Client: What surface of the target does the binder cover?

Consultant: The target is a DUF5675 family protein from Roseomonas, possibly just one domain of it. The binder, a nanobody, covers a helix with both greasy and acidic side chains, plus neighboring strands and loops.

Client: The target sequence is: MARKVVTYERGTTYISNIVAGSTPCYGLVGTLWIGGLAFDTLERFELDLKTKDYVHLPKGDYQRAVMYWHSGKKRVIHPWAGKAPSQKQENILIHAGTKPSHFEGCLGVGFLEKAGSAQELRYDKESLELIWEQAGGVPGKQEGWNASSPIVLFRVLNAFPDRTALRPHSG

The starting nanobody, numbered sequentially rather than by an antibody scheme, is: EVQLVESGGGLVQTGDSLRLSCAASGSISGINHMAWFRQAPGKQRELVARVNSEGTPFYADFAKVRFTISRDTAKQTVYLQMSSLRPEDTAVYYCAVFGPRRLYWGQGTQVTVSS

Co-folded model of the target and the binder:
Amino acid sequence: MARKVVTYERGTTYISNIVAGSTPCYGLVGTLWIGGLAFDTLERFELDLKTKDYVHLPKGDYQRAVMYWHSGKKRVIHPWAGKAPSQKQENILIHAGTKPSHFEGCLGVGFLEKAGSAQELRYDKESLELIWEQAGGVPGKQEGWNASSPIVLFRVLNAFPDRTALRPHSG
Amino acid sequence: EVQLVESGGGLVQTGDSLRLSCAASGSISGINHMAWFRQAPGKQRELVARVNSEGTPFYADFAKVRFTISRDTAKQTVYLQMSSLRPEDTAVYYCAVFGPRRLYWGQGTQVTVSS
Repeated sequence: MARKVVTYERGTTYISNIVAGSTPCYGLVGTLWIGGLAFDTLERFELDLKTKDYVHLPKGDYQRAVMYWHSGKKRVIHPWAGKAPSQKQENILIHAGTKPSHFEGCLGVGFLEKAGSAQELRYDKESLELIWEQAGGVPGKQEGWNASSPIVLFRVLNAFPDRTALRPHSG
Repeated sequence: EVQLVESGGGLVQTGDSLRLSCAASGSISGINHMAWFRQAPGKQRELVARVNSEGTPFYADFAKVRFTISRDTAKQTVYLQMSSLRPEDTAVYYCAVFGPRRLYWGQGTQVTVSS
């Protein structure tokens, strides 16, 4: 087995935050695994059924997921790199961020912890670097997408859940 | 569950060296990376250095030149050798272990560097 597998499983709970002057931003809580390490995730979504939701990665295996240093997002996992069926699906990344509002249709990884009365991801940047190393990346190397970029199998274990069944995370 | 016990902190003068130690015990299955973080008053906890199961280190920029992380796998112990200490290195230093489900922390050891 030459290629590492990154496994993502969606949970059934969410966290939220409000940026002043805006509506709440929601993040679905889930889990991501690679090489014996496990992390918490946030996947941005719209809870209010009257608002059009973001596009989400379907359940399935993404054989050509790539890790690299993105000019704006820094260390990323790019699950549907290349010829995704739509630009919105092509643009889905896992990148640094701590709160739902930090993601516009994308995902974060880290360790979900309380920050006062709210919850947020901690150690998001460190988590991405650990995943990078597990995928075969040179520690700390910051190079854009190229022929030697690590390719992983990104496995999404379940579909995005029915939004009406989701509950606030009580962690 | 993993338990972490730090030692080696203290009060030192600018230019001095200190060696921190952290012994891990409990369930050792799934320990891939050991690390040192630090937290100065009023600041968020930040990575100093980490080391993987093969002994390969990674350092925050401020630590690259003056600090060395190492690991004794037989003892499940991680070390931080700090040289040329400066007042801005004053912080509580925390040992951490990246496990299969969560990040584990030690209680912290105070390092104070006087001018």

Consultant: Every structure and binding outcome here is a computed prediction, not a measurement. Each round is compared with the reference, meaning the best design so far.

Client: The first round changes F to V at position 98 and P to N at position 100, in CDR3. F98 rests against target F111 and L130, while P100 forms a backbone hydrogen bond with target A38. True or false: this weakens binding.

Consultant: True, predicted binding is far weaker. No reliable pose emerges. Losing the aromatic ring may matter, but the two substitutions can't be separated.

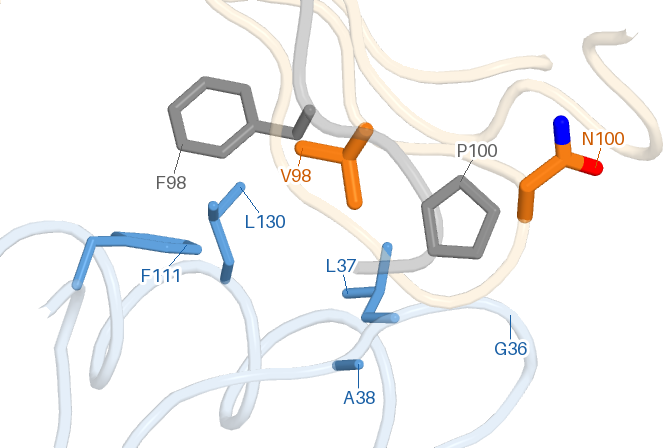
F to V at 98 and P to N at 100 near target A38, F111 and L130, with old side chains gray, new ones orange and target residues blue. Only one of the repeated predictions is pictured each time, with dashes for its possible hydrogen bonds; only those that persist from model to model count as bonds in the text.

Client: Binder G99 just grazes target G36, L37 and A38. Tell me what G to D at position 99 does to affinity.

Consultant: It sharply lowers predicted affinity. The binder finds no convincing placement, perhaps because this turn cannot accommodate a charged side chain.

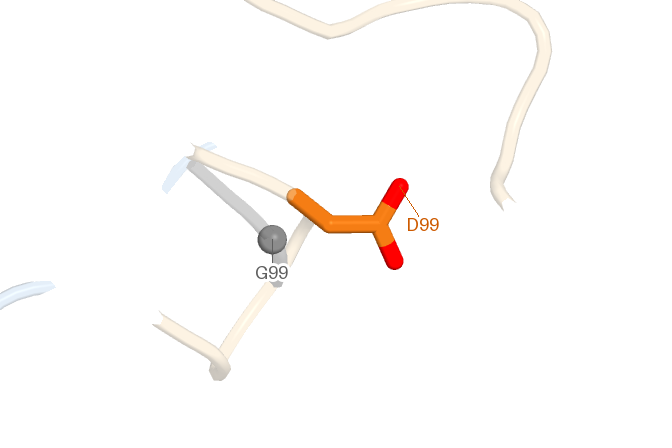
G to D at 99, with no target residue near enough to draw.

Client: Take H to Y at position 33, in CDR1, with P to H at position 100. H33 contacts target L130 and hydrogen-bonds to E133; P100 bonds to target A38. How should this variant rank?

Consultant: About level in predicted binding, so the reference stays. Y33 keeps those contacts, adding target L37 and a hydrogen bond to Q134. H100 loses the backbone bond and only brushes target G36. Gains and losses may cancel.

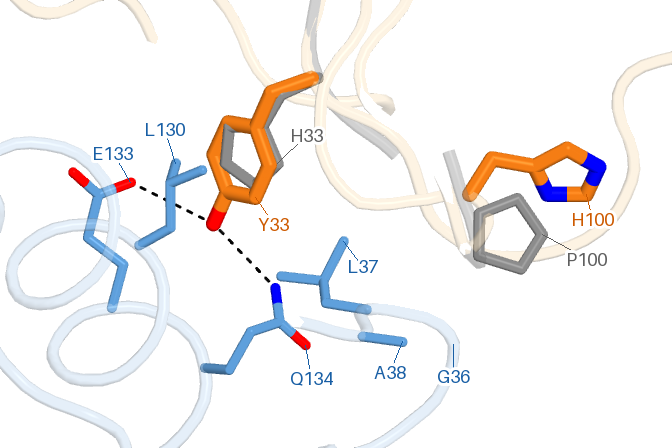
H to Y at 33 and P to H at 100, near target G36, L130, E133 and Q134.

Client: Next come I to V at position 31, in CDR1, and G to A at position 99. I31 has no lasting contact, and G99 skims target G36 to A38. Does the pair compromise binding?

Consultant: Yes, predicted binding is weaker. V31 meets target G36 and A99 grazes A38, but binder N32 leaves target L37 and H33 loses its bond to target E133. Alanine may strain the turn, though neither substitution is isolated.

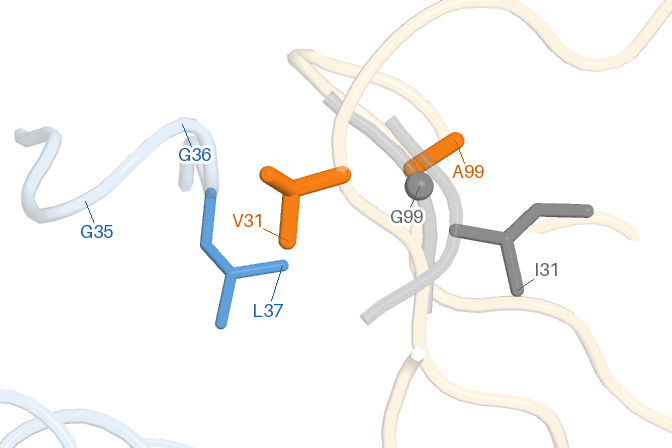
I to V at 31 and G to A at 99, beside target G35, G36 and L37.

Client: Now I to V at position 31 comes with P to S at position 100, replacing the free isoleucine and the proline bonded to target A38. Does this bind more tightly?

Consultant: Yes, it is predicted to, and becomes the reference. V31 and H33 settle against target L37, S100 forms a backbone hydrogen bond with target G36, and binder R50 gains a salt bridge to target E126. The N32 contact and H33's bond to target E133 again disappear. Serine, unlike proline, has a backbone NH and may let the loop refit, but the credit belongs to the pair.

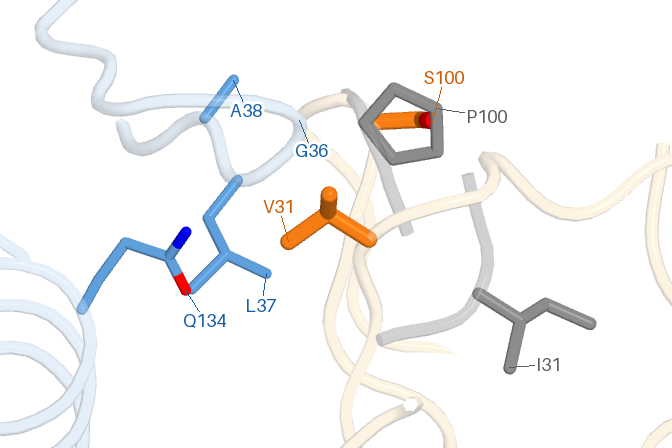
I to V at 31 and P to S at 100, near target G36, L37 and A38.

Client: In CDR2, F58 lies on target P139 and G140. Rate F to L at position 58: helps, hurts, or neutral?

Consultant: It hurts predicted binding badly, leaving no dependable pose. A flat ring probably covers that proline and glycine in a way branched leucine cannot.

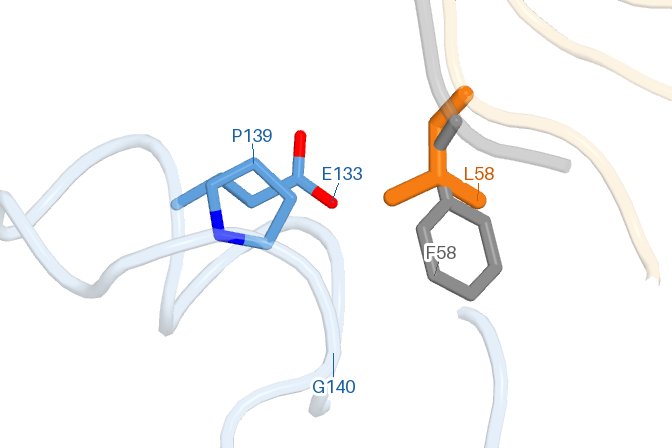
F to L at 58, near target E133, P139 and G140.

Client: In CDR3, R102 makes only glancing contact with target F111. True or false: R to G at position 102 weakens binding.

Consultant: False, predicted binding strengthens, and this is the new reference. G102 lightly touches target A38 and F111. Binder R101 leaves target A38, and G99 gains a backbone hydrogen bond there. Glycine's flexibility probably lets the loop meet the target strand.

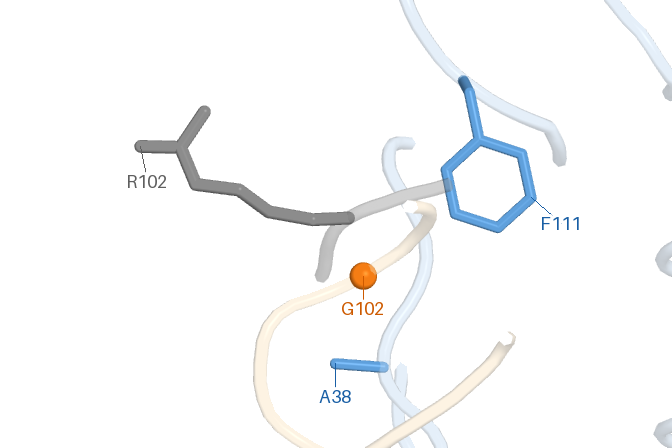
R to G at 102, beside target A38 and F111.

Client: With G99 now bonded to target A38, tell me what G to A at position 99 does to affinity.

Consultant: It greatly lowers predicted affinity. The backbone bond disappears, V31 leaves target G36, and H33 leaves target L37. Binder N32 gains contacts with target L37 and Q134, apparently without compensating. Even a methyl group seems too much for this turn.

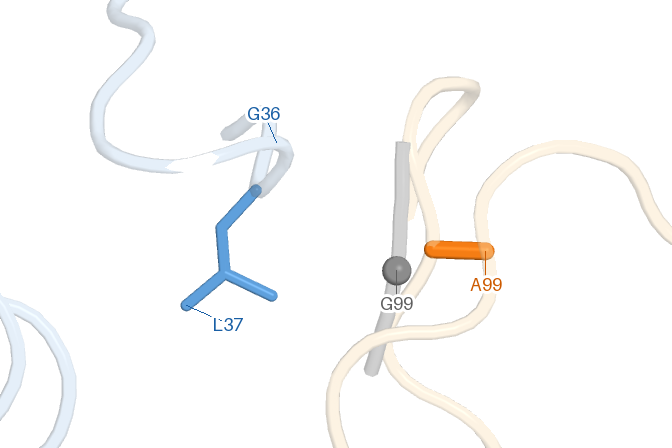
G to A at 99, near target G36 and L37.

Client: G102 brushes target A38 and F111. Where does G to S at position 102 rank?

Consultant: Far below the reference in predicted binding. S102 still grazes target F111, but G99 loses its bond to target A38. Since small serine shares this with arginine, the loop likely needs a backbone shape that glycine favors.

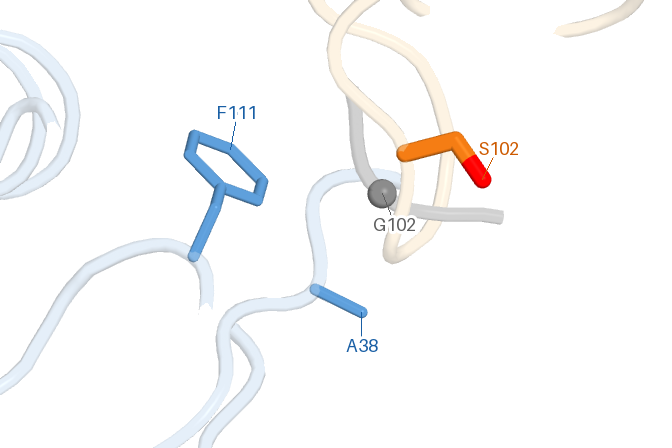
G to S at 102, beside target A38 and F111.

Client: Consider R to Y at position 50, in CDR2, with F to H at position 98. R50 lies along target E126 and L130, forming salt bridges with E126 and E133; F98 contacts target F111 and L130. Is binding compromised?

Consultant: Yes, severely, in the prediction. No trustworthy pose remains. Tyrosine removes the charge facing the acidic helix, and histidine brings polarity to a greasy patch; either could be responsible.

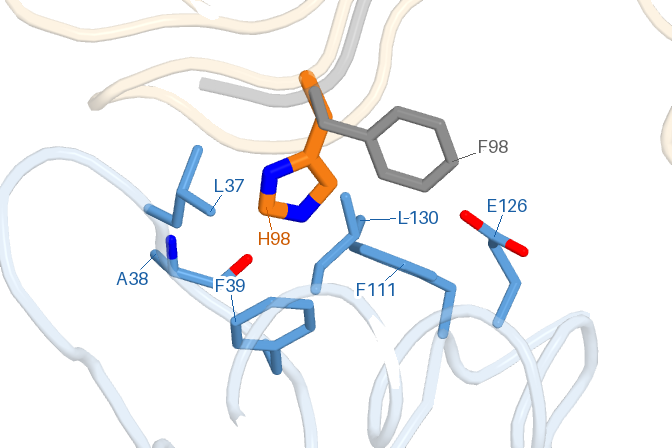
F to H at 98, overlaid on the earlier design's pose, near target F111, E126 and L130.

Client: In CDR3, L103 sits against target F111 and Y123. Does L to M at position 103 bind more tightly?

Consultant: No, predicted binding is weaker. M103 touches the same residues, so the contacts don't explain it. Floppier methionine may cost more to hold still.

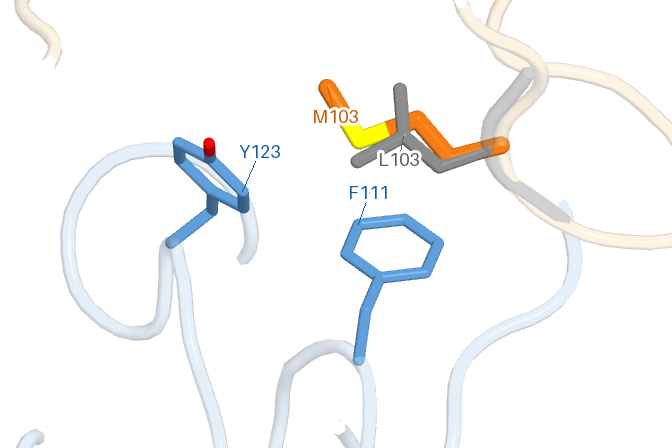
L to M at 103, against target F111 and Y123.

Client: Rate V to I at position 31 together with S to G at position 100. V31 now rests on target G36, and S100 bonds to that residue's backbone.

Consultant: The pair hurts predicted binding greatly. I31 has no stable contact, and although G100 keeps its bond, the pose moves and G99 loses its bond to target A38. A bulkier CDR1 or an overly loose CDR3 could be the cause.

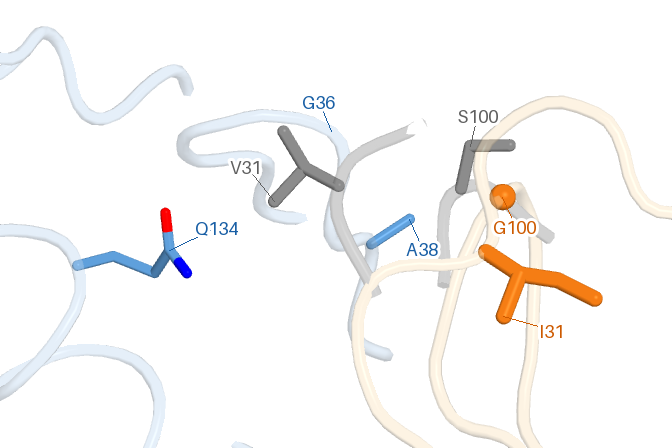
V to I at 31 and S to G at 100, near target G36, A38 and Q134.

Client: True or false: F to Q at position 98, replacing the ring against target F111 and L130, weakens binding.

Consultant: True, it is predicted to be far weaker, with no settled pose. This substitution stands alone, suggesting that the patch needs a large nonpolar partner.

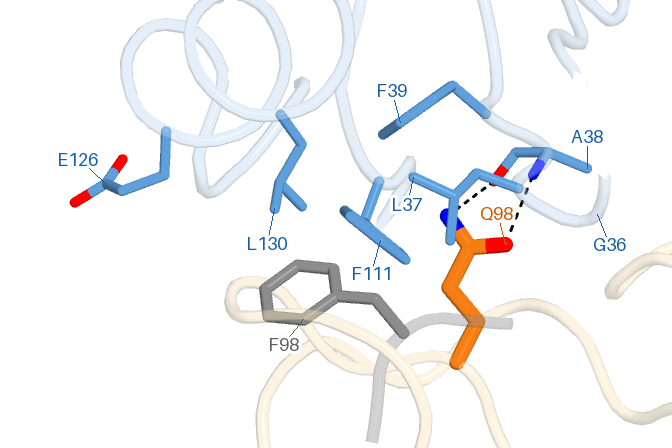
F to Q at 98, near target L37, F111 and L130.

Client: In CDR1, G30 makes no consistent contact. Tell me what G to S at position 30 does to affinity.

Consultant: It raises predicted affinity, and the variant becomes the reference. S30 makes no consistent contact either, but binder H33 gains a hydrogen bond to target Q134. Serine may act indirectly by steadying the loop.

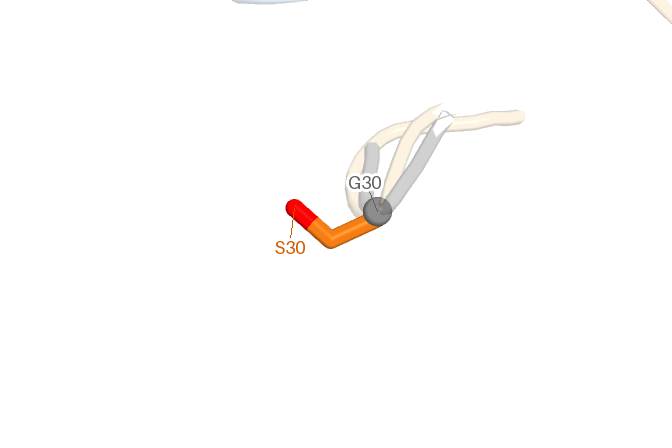
G to S at 30, with no target residue within drawing range.

Client: How do F to N at position 98 and S to N at position 100 rank together? F98 covers target F111 and L130, and S100 bonds to target G36.

Consultant: Far below the reference in predicted binding, without a credible pose. Losing the ring could suffice, as the glutamine variant suggests, so asparagine's effect at 100 is unknown.

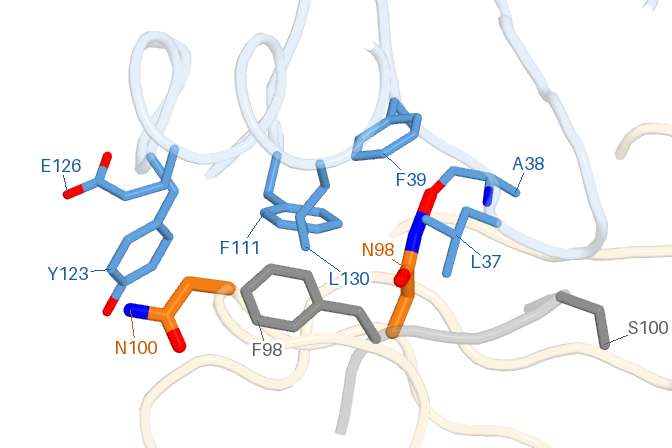
F to N at 98 and S to N at 100, near target A38, F111 and L130.

Client: With S30 in place and G99 still bonded to target A38, does G to A at position 99 compromise binding?

Consultant: Yes, predicted binding drops steeply. The backbone bond goes, and binder N32 takes over target L37 and Q134 from H33. The disturbance in CDR3 seems to spread to CDR1.

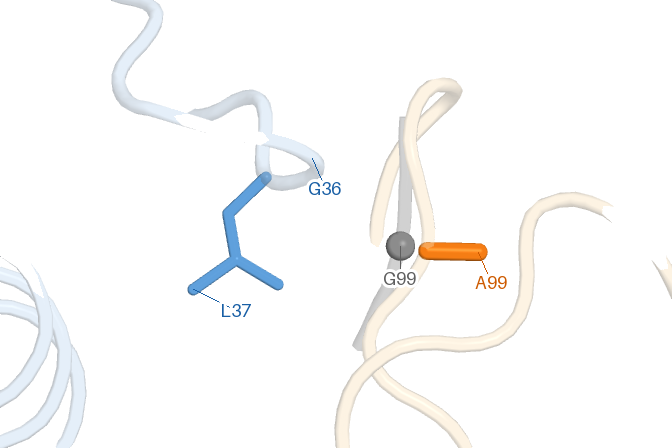
G to A at 99, beside target G36 and L37.

Client: G102 lightly touches target A38 and F111. Does G to R at position 102 tighten binding in this background?

Consultant: No, predicted binding is far weaker. R102 grazes target F111, and binder R101 gains a hydrogen bond to target T31 and a salt bridge to D40. However, G99 and S100 lose their backbone bonds, and H33 loses its bond to target Q134. Those seem worth more than the new salt bridge.

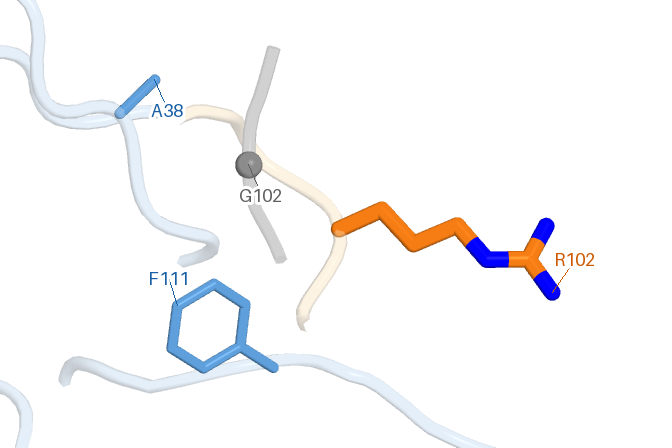
G to R at 102, near target A38 and F111.

Client: Rate F to P at position 98, again replacing the side chain against target F111 and L130.

Consultant: It hurts predicted binding heavily, and no reliable pose forms. Proline is nonpolar, but probably too short to span the patch, and it constrains the backbone.

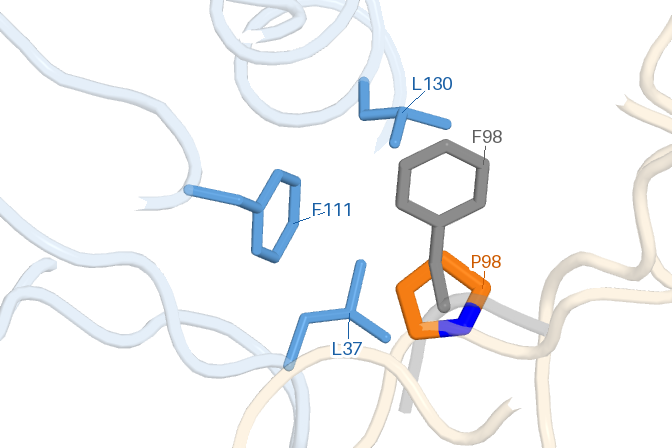
F to P at 98, near target L37, F111 and L130.

Client: Which design is best overall?

Consultant: The one carrying S30, V31, S100 and G102, whose predicted binding is far better than the start's, with a confidently modelled interface. Its sequence is: EVQLVESGGGLVQTGDSLRLSCAASGSISSVNHMAWFRQAPGKQRELVARVNSEGTPFYADFAKVRFTISRDTAKQTVYLQMSSLRPEDTAVYYCAVFGSRGLYWGQGTQVTVSS

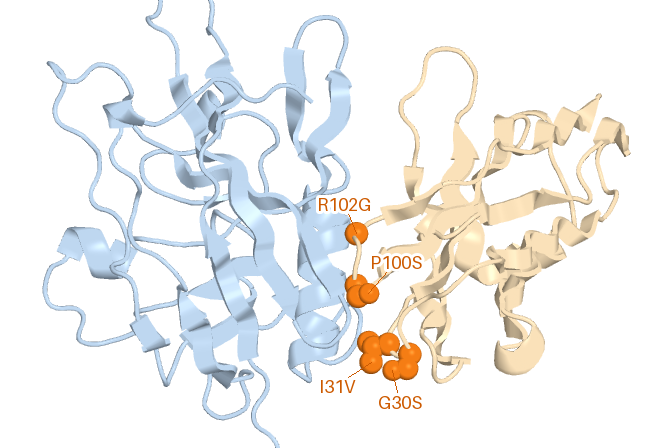
The final complex, with the target pale blue, the binder pale orange and side chains that differ from the start as orange spheres.

Client: So what does this target want from a binder?

Consultant: The predictions favor large nonpolar side chains on its hydrophobic spots: binder F98 against target F111 and L130, F58 on target P139, and L103 against target F111 and Y123. Framework F37 and W105 also contact target Y123, though neither is varied. Along the target helix, binder R50 pairs with E133 and H33 bonds to Q134, but neither is tested alone.

They also favor a CDR3 that hydrogen-bonds backbone to backbone with target G36 and A38, using glycine at 99 and 102, with serine at 100 alongside valine at 31. Serine at 30 appears to help indirectly. They disfavor side chains at 99 or 102, smaller or polar replacements for F98, leucine at 58 and methionine at 103.